The target was a Zf-HC2 domain-containing protein from Streptomyces.

Target sequence: MEIPMVMPPDEPRPESGAYVLGILEPAETADFESHLVTCWICLEEVHSLGEIKRMLDWLLHRRPDPGGHWP

Starting minibinder sequence: SKYRIYHIELERTPDGDLVIINIPFEEIESLEEAREALRILASQMEEIKKDKNAMRQLKEFLEKNRNYMKELKEFLKEEIKEELNQ

Co-folded model of the target and the binder:
């Protein structure tokens, strides 16, 4: 008798990056968020990639210092 | 070290839609070029989020190029470290 070998994903779902960037359609977002409830690998990837959004926002919106470069 | 980033080439159609023409690969060796590339990319991401066609194209690219986001993250981490050291 073969016990089902759980085939854990070797990598996050391909839409993880698009989800983080906010470029999924609403139905796709809902489906992916439902998936996140049960998938540690995708949840971890989303948290890891979340830094990208914050870093891009930081670079785009950092304030120029009146005397020059923003620290 | 050399850093790898895909540049996004954007155009507007006569109808006003934003279209991704190409996402060419580029290796970046200079600190000044890396900073500029990241600022351009951040601005492009903001424009892409405003247009459903461009959003779909980028989504499709990311699905086919699964390492892009990890490479971008590493690139951003190195560049932010440099900004903080100035």
């Amino acid at each position: 008798m073969e016990i089902p070998m759980v085939m854990p994903p070797d990598e996050p779902r391909p839409e993880s990056g698009a989800y983080v960037l906010g470029i999924l359609e609403p139905a796709e977002t809902a489906d992916f968020e439902s998936h996140l409830v049960t998938c540690w690998i995708c949840l971890e990837e989303v948290h890891s990639l979340g830094e990208i959004k914050r870093m891009l926002d930081w670079l785009l919106h950092r304030r120029p210092d009146p005397g020059g470069h923003w620290p | 070290s050399k850093y790898r980033i895909y540049h996004i080439e954007l155009e507007r159609t006569p109808d006003g839609d934003l279209v991704i023409i190409n996402i060419p690969f580029e290796e970046i060796e200079s600190l000044e070029e890396a900073r500029e590339a990241l600022r351009i990319l951040a601005s492009q991401m903001e424009e892409i989020k405003k247009d459903k066609n461009a959003m779909r194209q980028l989504k499709e690219f990311l699905e086919k190029n699964r390492n892009y986001m990890k490479e971008l993250k590493e690139f951003l981490k190195e560049e932010i470290k440099e900004e903080l050291n100035q």

All structures and effects on binding were computed predictions, plausible but never measured.

## Variant 1: Q86N

Q86N ranked level with the starting design, which remained the parent. Neither amide at the binder's C-terminus made a lasting target contact. The salt bridge from binder Glu83 to target Arg62 disappeared without evident cost.

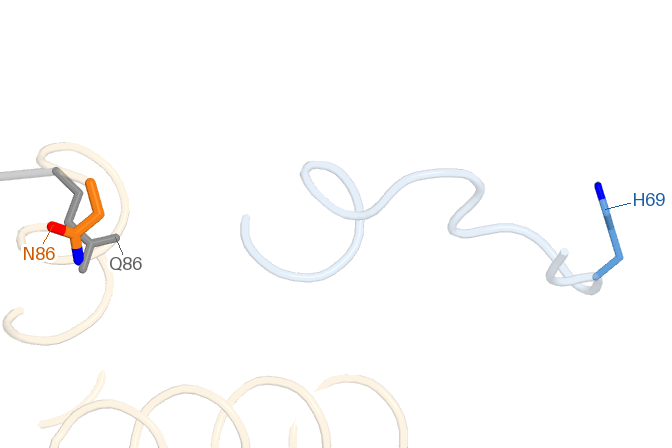
Q86N is shown with target His69, with the old side chain gray, the new one orange and the target blue. These views use one predicted model apiece and draw its polar contacts as dashes; the text goes by what most predictions agree on, which may be fewer bonds.

## Variant 2: E46L

E46L was predicted to destabilize the complex. In the binder's first helix, Glu46 had rested against target Leu60, near the like charge of Asp57. Leucine removed that repulsion, but the variant could not be placed reliably, leaving the decline unexplained.

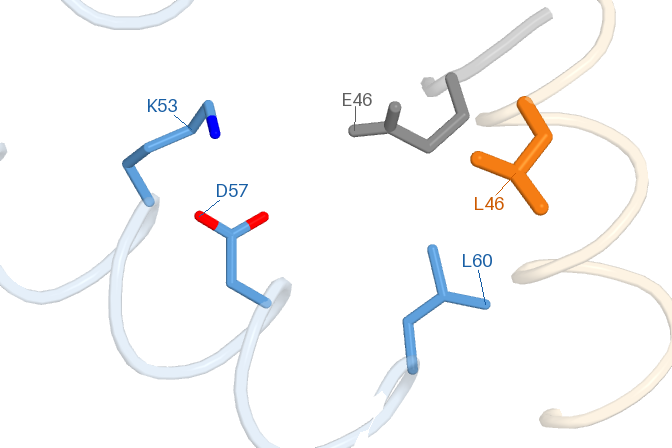
E46L is overlaid on the parent's pose beside target Lys53, Asp57 and Leu60.

## Variant 3: K59E

K59E ranked lower and gave no dependable binding geometry. Lys59, in the binder's second helix, had touched target Ala18 and Leu24 and formed a salt bridge with Glu28. Reversing its charge probably turned that attraction into repulsion.

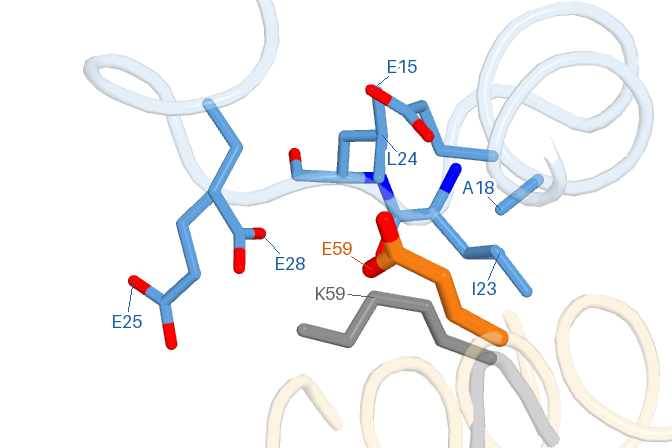
K59E is overlaid on the parent's pose near target Ala18, Leu24, Glu25 and Glu28.

## Variant 4: K77L

K77L left the ranking essentially unchanged and was not kept. Lysine and leucine both lay against target Met55 from the binder's third helix, suggesting that either aliphatic chain sufficed.

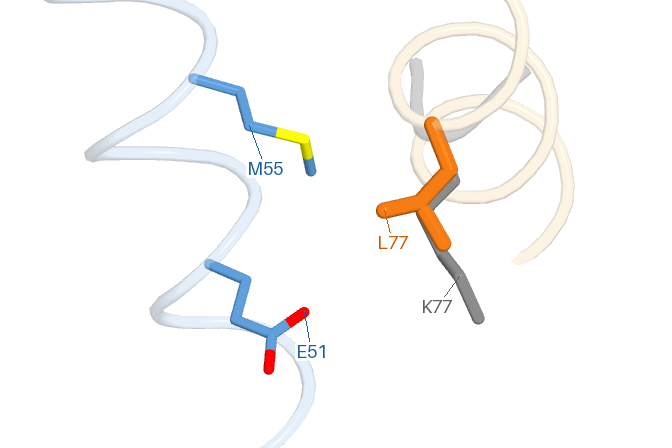
K77L appears with target Glu51 and Met55.

## Variant 5: R39E/K73V

The pair R39E/K73V ranked below the parent, and its placement was uncertain. Binder Arg39, in the first helix, had sat near the like charge of target Arg62. Binder Lys73, in the third, had hydrogen-bonded to target Ser48 and touched Ile52. Valine's lack of a polar group may have outweighed any charge relief, but neither substitution was tested alone.

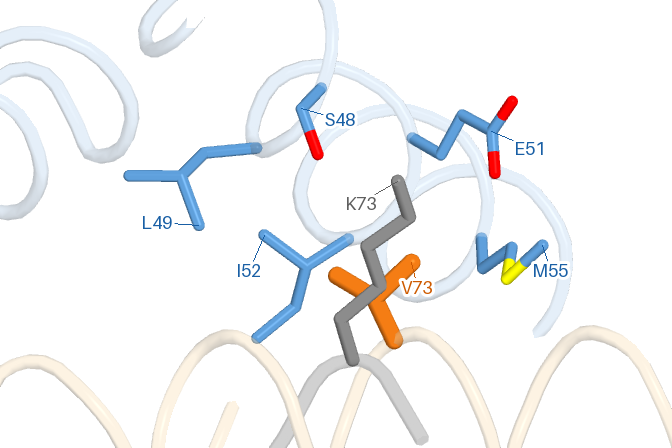
K73V is shown among target Ser48, Leu49, Glu51, Ile52 and Met55.

## Variant 6: L38V/L58F

L38V/L58F was predicted to stabilize the complex and became the parent. In the binder's first helix, Val38 kept the contact with target Leu59 and added Leu60. In the second, Phe58 reached target Leu21 as well as Ile23. Elsewhere, binder Lys73 gained target Met55 and binder Leu84 gained target Trp58, while binder Glu46 left target Leu60. Broader hydrophobic coverage plausibly helped, although the share of each substitution was unknown.

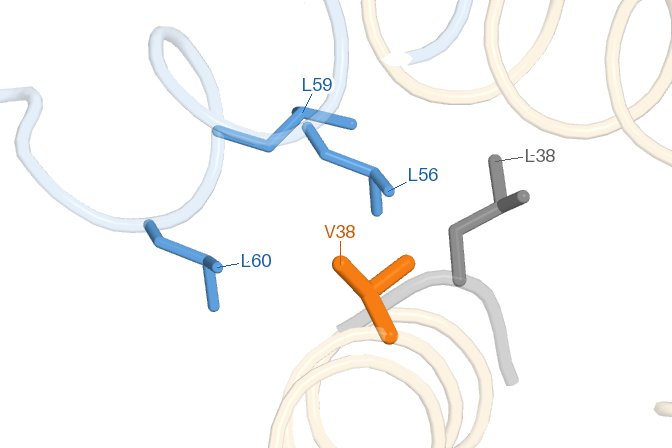
L38V is shown with target Leu56, Leu59 and Leu60.

## Variant 7: V38Y

V38Y ranked lower than the new parent. Tyrosine retained target Leu59 but lost Leu60, and among other shifts, binder Glu79 and Ile80 parted from target Leu59. The ring may have been too bulky for this leucine patch.

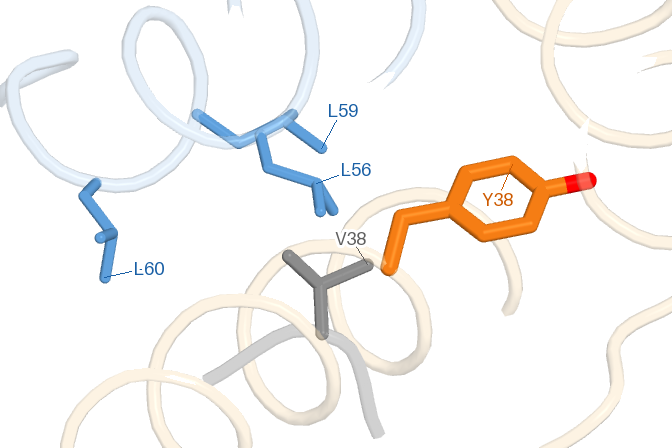
V38Y appears beside target Leu56, Leu59 and Leu60.

## Variant 8: E83D

A large destabilization was predicted for E83D, with no reliable arrangement of the complex. Glu83, late in the binder's third helix, had lain against target Trp58 and formed a salt bridge with Arg62. Aspartate kept the charge but was probably too short to serve both contacts.

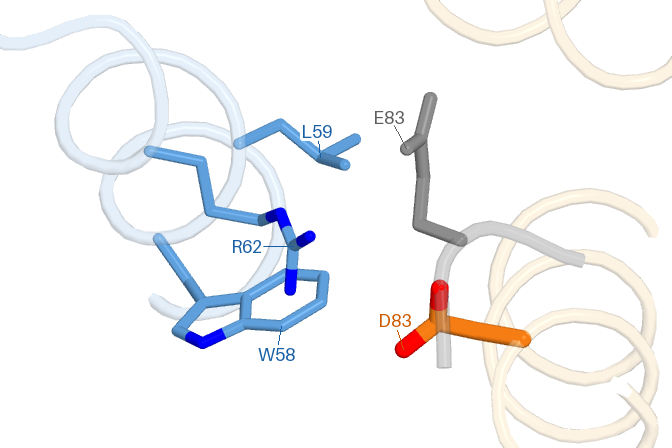
E83D is shown with target Trp58, Leu59 and Arg62.

## Variant 9: E83F

E83F ranked below the parent. Phenylalanine still touched target Trp58 and Arg62 but could not form the salt bridge. Binder Lys73 also lost target Met55, and binder Glu79 lost target Leu59. The milder decline than with aspartate suggested that reach mattered here, perhaps more than charge.

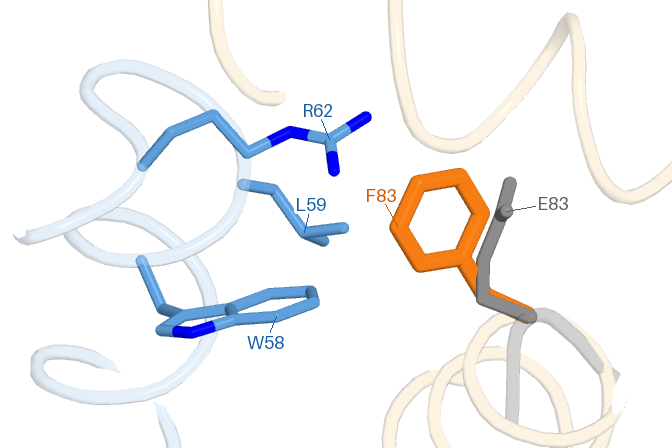
E83F appears with target Trp58, Leu59 and Arg62.

## Variant 10: I80M

I80M ranked far lower, and its binding mode was unresolved. From the binder's third helix, Ile80 had nestled among target Met55, Trp58 and Leu59. Methionine is also hydrophobic, so the site may have preferred a compact, branched side chain to a flexible one.

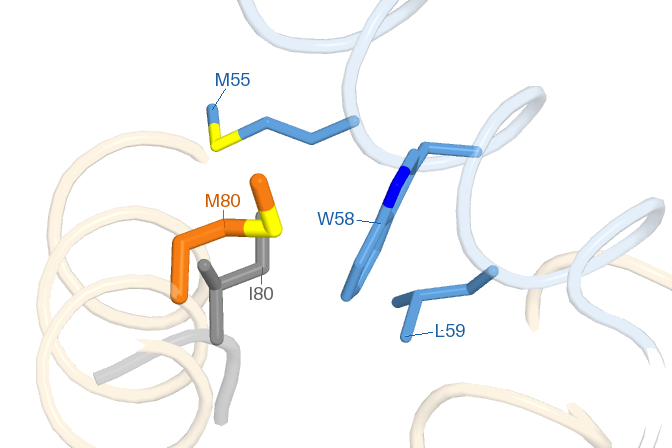
I80M is shown among target Met55, Trp58 and Leu59.

## Variant 11: K49M

K49M was predicted to destabilize the complex strongly and yielded no trustworthy placement. Lys49, in the binder's first helix, had been close to the like charge of target Lys53. Neutralizing it should have eased repulsion, so the contacts did not account for the result.

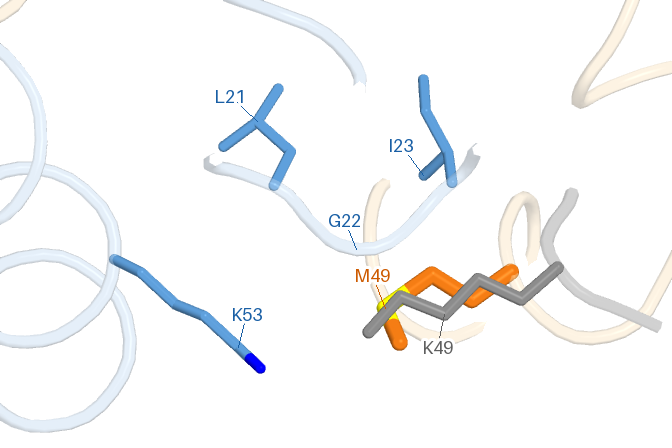
K49M appears with target Leu21, Gly22, Ile23 and Lys53.

## Variant 12: E79V

E79V ranked far higher and was carried forward. Both side chains met target Leu59 from the binder's third helix, but valine offered a nonpolar surface and probably avoided the cost of holding a carboxylate beside leucine. The gain came although binder Met45 lost contact with target Leu21.

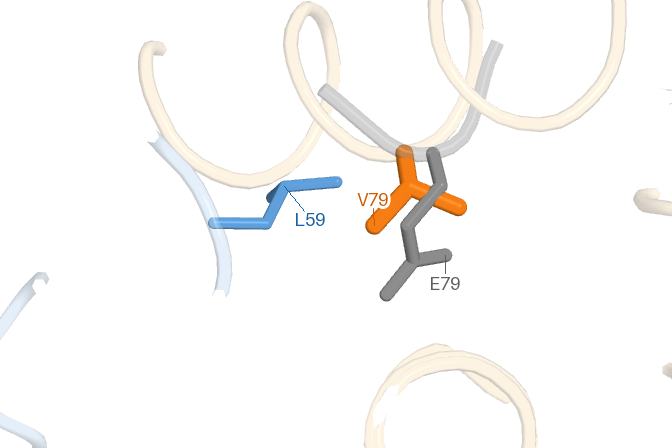
E79V is shown beside target Leu59.

## Variant 13: K73I/L76W

Together, K73I/L76W were predicted to destabilize the complex. In the binder's third helix, Ile73 touched target Leu49 and Ile52 but gave up lysine's hydrogen bonding to Ser48 and salt bridge with Glu51. Binder Trp76 retained target Ile52, Met55 and Leu56 and extended to Leu59. Among other shifts, binder Val79 lost target Leu59 and binder Val38 lost target Leu60. Missing polar bonds, crowding by tryptophan or both could have been responsible.

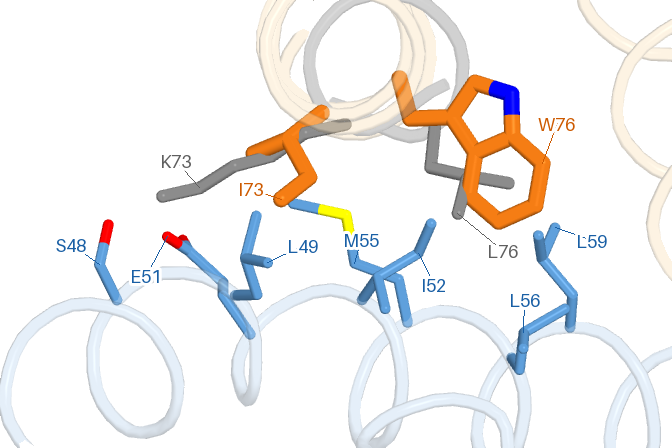
K73I/L76W is shown with target Ser48, Glu51, Ile52, Met55, Leu56 and Leu59.

## Variant 14: M55R

With M55R the design ranked higher, and it became the parent. Arginine, in the binder's second helix, preserved methionine's contact with target Ile23 and added a salt bridge to Glu25. Its long stem and charged tip apparently suited this target loop, where nonpolar and acidic residues lay together.

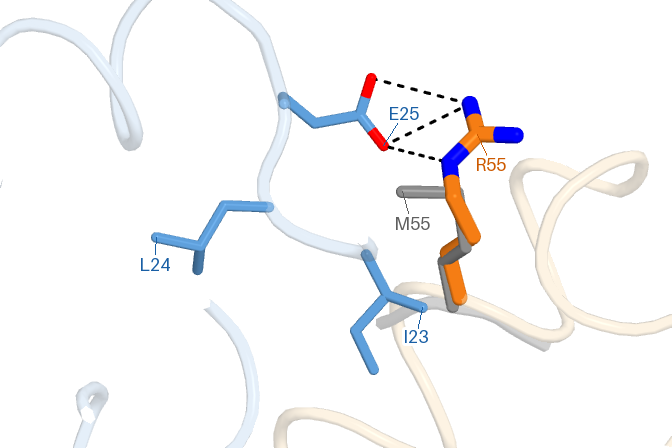
M55R appears beside target Ile23, Leu24 and Glu25.

## Variant 15: V79L

V79L was predicted to be neutral and was not adopted. Like valine, leucine touched target Leu59, so either nonpolar residue seemed adequate. Binder Leu76 gained contact with the same target leucine, while binder Arg66 lost its salt bridge to target Glu11.

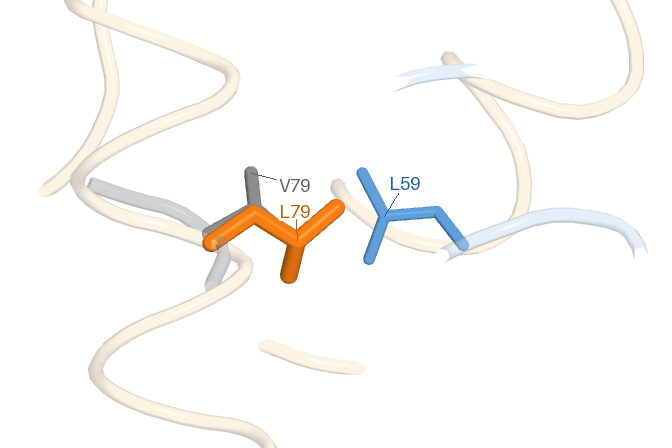
V79L is shown with target Leu59.

## Variant 16: L84F

L84F made no appreciable difference to the ranking, and the parent was retained. At the end of the binder's third helix, phenylalanine kept target Trp58 and added Gly68, His69 and Trp70. These residues near the target's C-terminus may have been too mobile to contribute much.

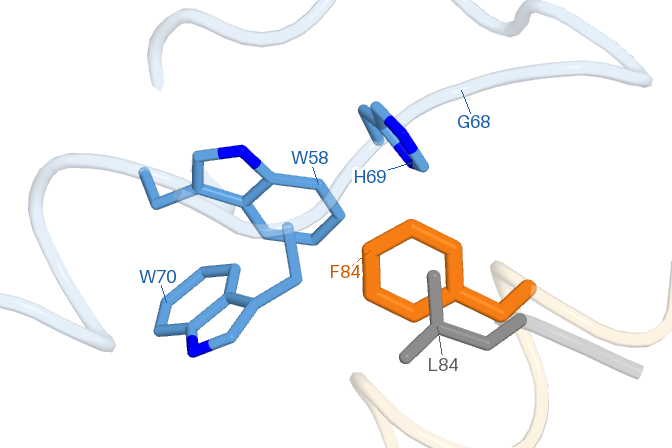
L84F appears with target Trp58, Gly68, His69 and Trp70.

## Variant 17: R39Y/V79L

R39Y/V79L ranked alongside the parent and was set aside. Binder Tyr39 settled against target Leu60, which arginine had only grazed. Binder Leu79 kept the contact with target Leu59, and binder Leu76 again joined it. The extra packing brought no predicted benefit.

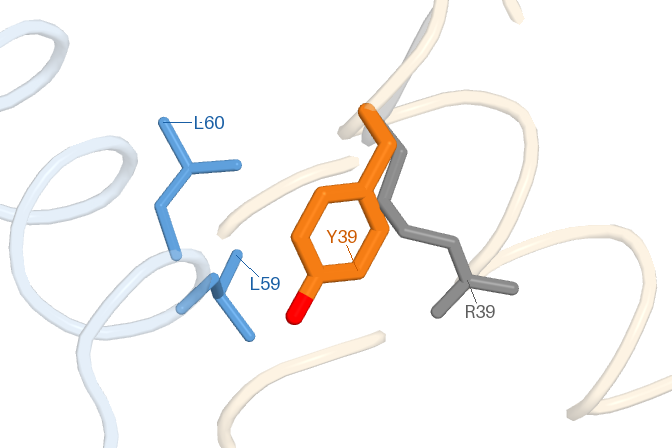
R39Y is shown beside target Leu59 and Leu60.

## Variant 18: I80V

Predicted stability held steady with I80V, which was not carried forward. Valine maintained isoleucine's contacts with target Met55, Trp58 and Leu59. The contrast with methionine supported a preference for a β-branched residue.

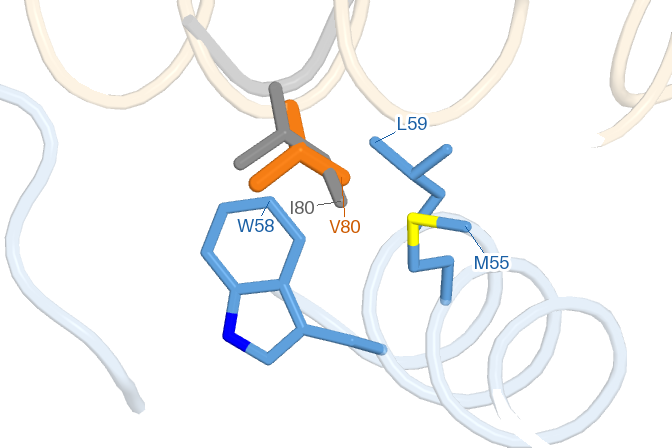
I80V appears among target Met55, Trp58 and Leu59.

## Final design and target preferences

The best design was variant 14, which carried L38V/M55R/L58F/E79V. It ranked far above the start, and its interface was predicted with confidence.

Final sequence: SKYRIYHIELERTPDGDLVIINIPFEEIESLEEAREAVRILASQMEEIKKDKNARRQFKEFLEKNRNYMKELKEFLKEVIKEELNQ

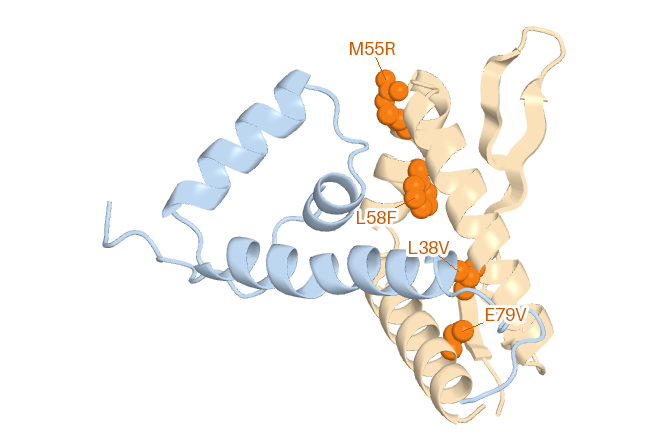
The final complex is shown with the target pale blue, the binder pale orange and the side chains that differ from the start as orange spheres.

The predictions favored nonpolar coverage of the target's helical face from Ile52 to Leu60, supplied by binder Val38, Ala42, Met69, Leu72, Leu76, Val79, Ile80 and Leu84. Valine or leucine suited binder position 79 much better than glutamate, and isoleucine or valine suited position 80. Another target patch, around Ala18, Leu21 and Ile23, was covered by binder Met45, Phe58, Leu62 and Met69, although Phe58 was only assessed together with Val38.

Around these patches, the predictions favored long, complementary charged side chains. Binder Arg55, Lys59 and Glu83 paired with target Glu25, Glu28 and Arg62, respectively, and single substitutions supported each choice of residue. Binder Arg66 paired with target Glu11, and binder Lys73 with target Ser48 and Glu51, but their contributions were not isolated.

In the binder, the predictions argued against tyrosine at 38, leucine at 46, methionine at 49 or 80, charge reversal at 59, and aspartate or phenylalanine at 83. Both paired substitutions that removed Lys73 were also disfavored. Added contact from aromatic residues at 39 or 84 gave no predicted advantage, so matching side-chain shape and charge to the target appeared to matter more than enlarging the interface.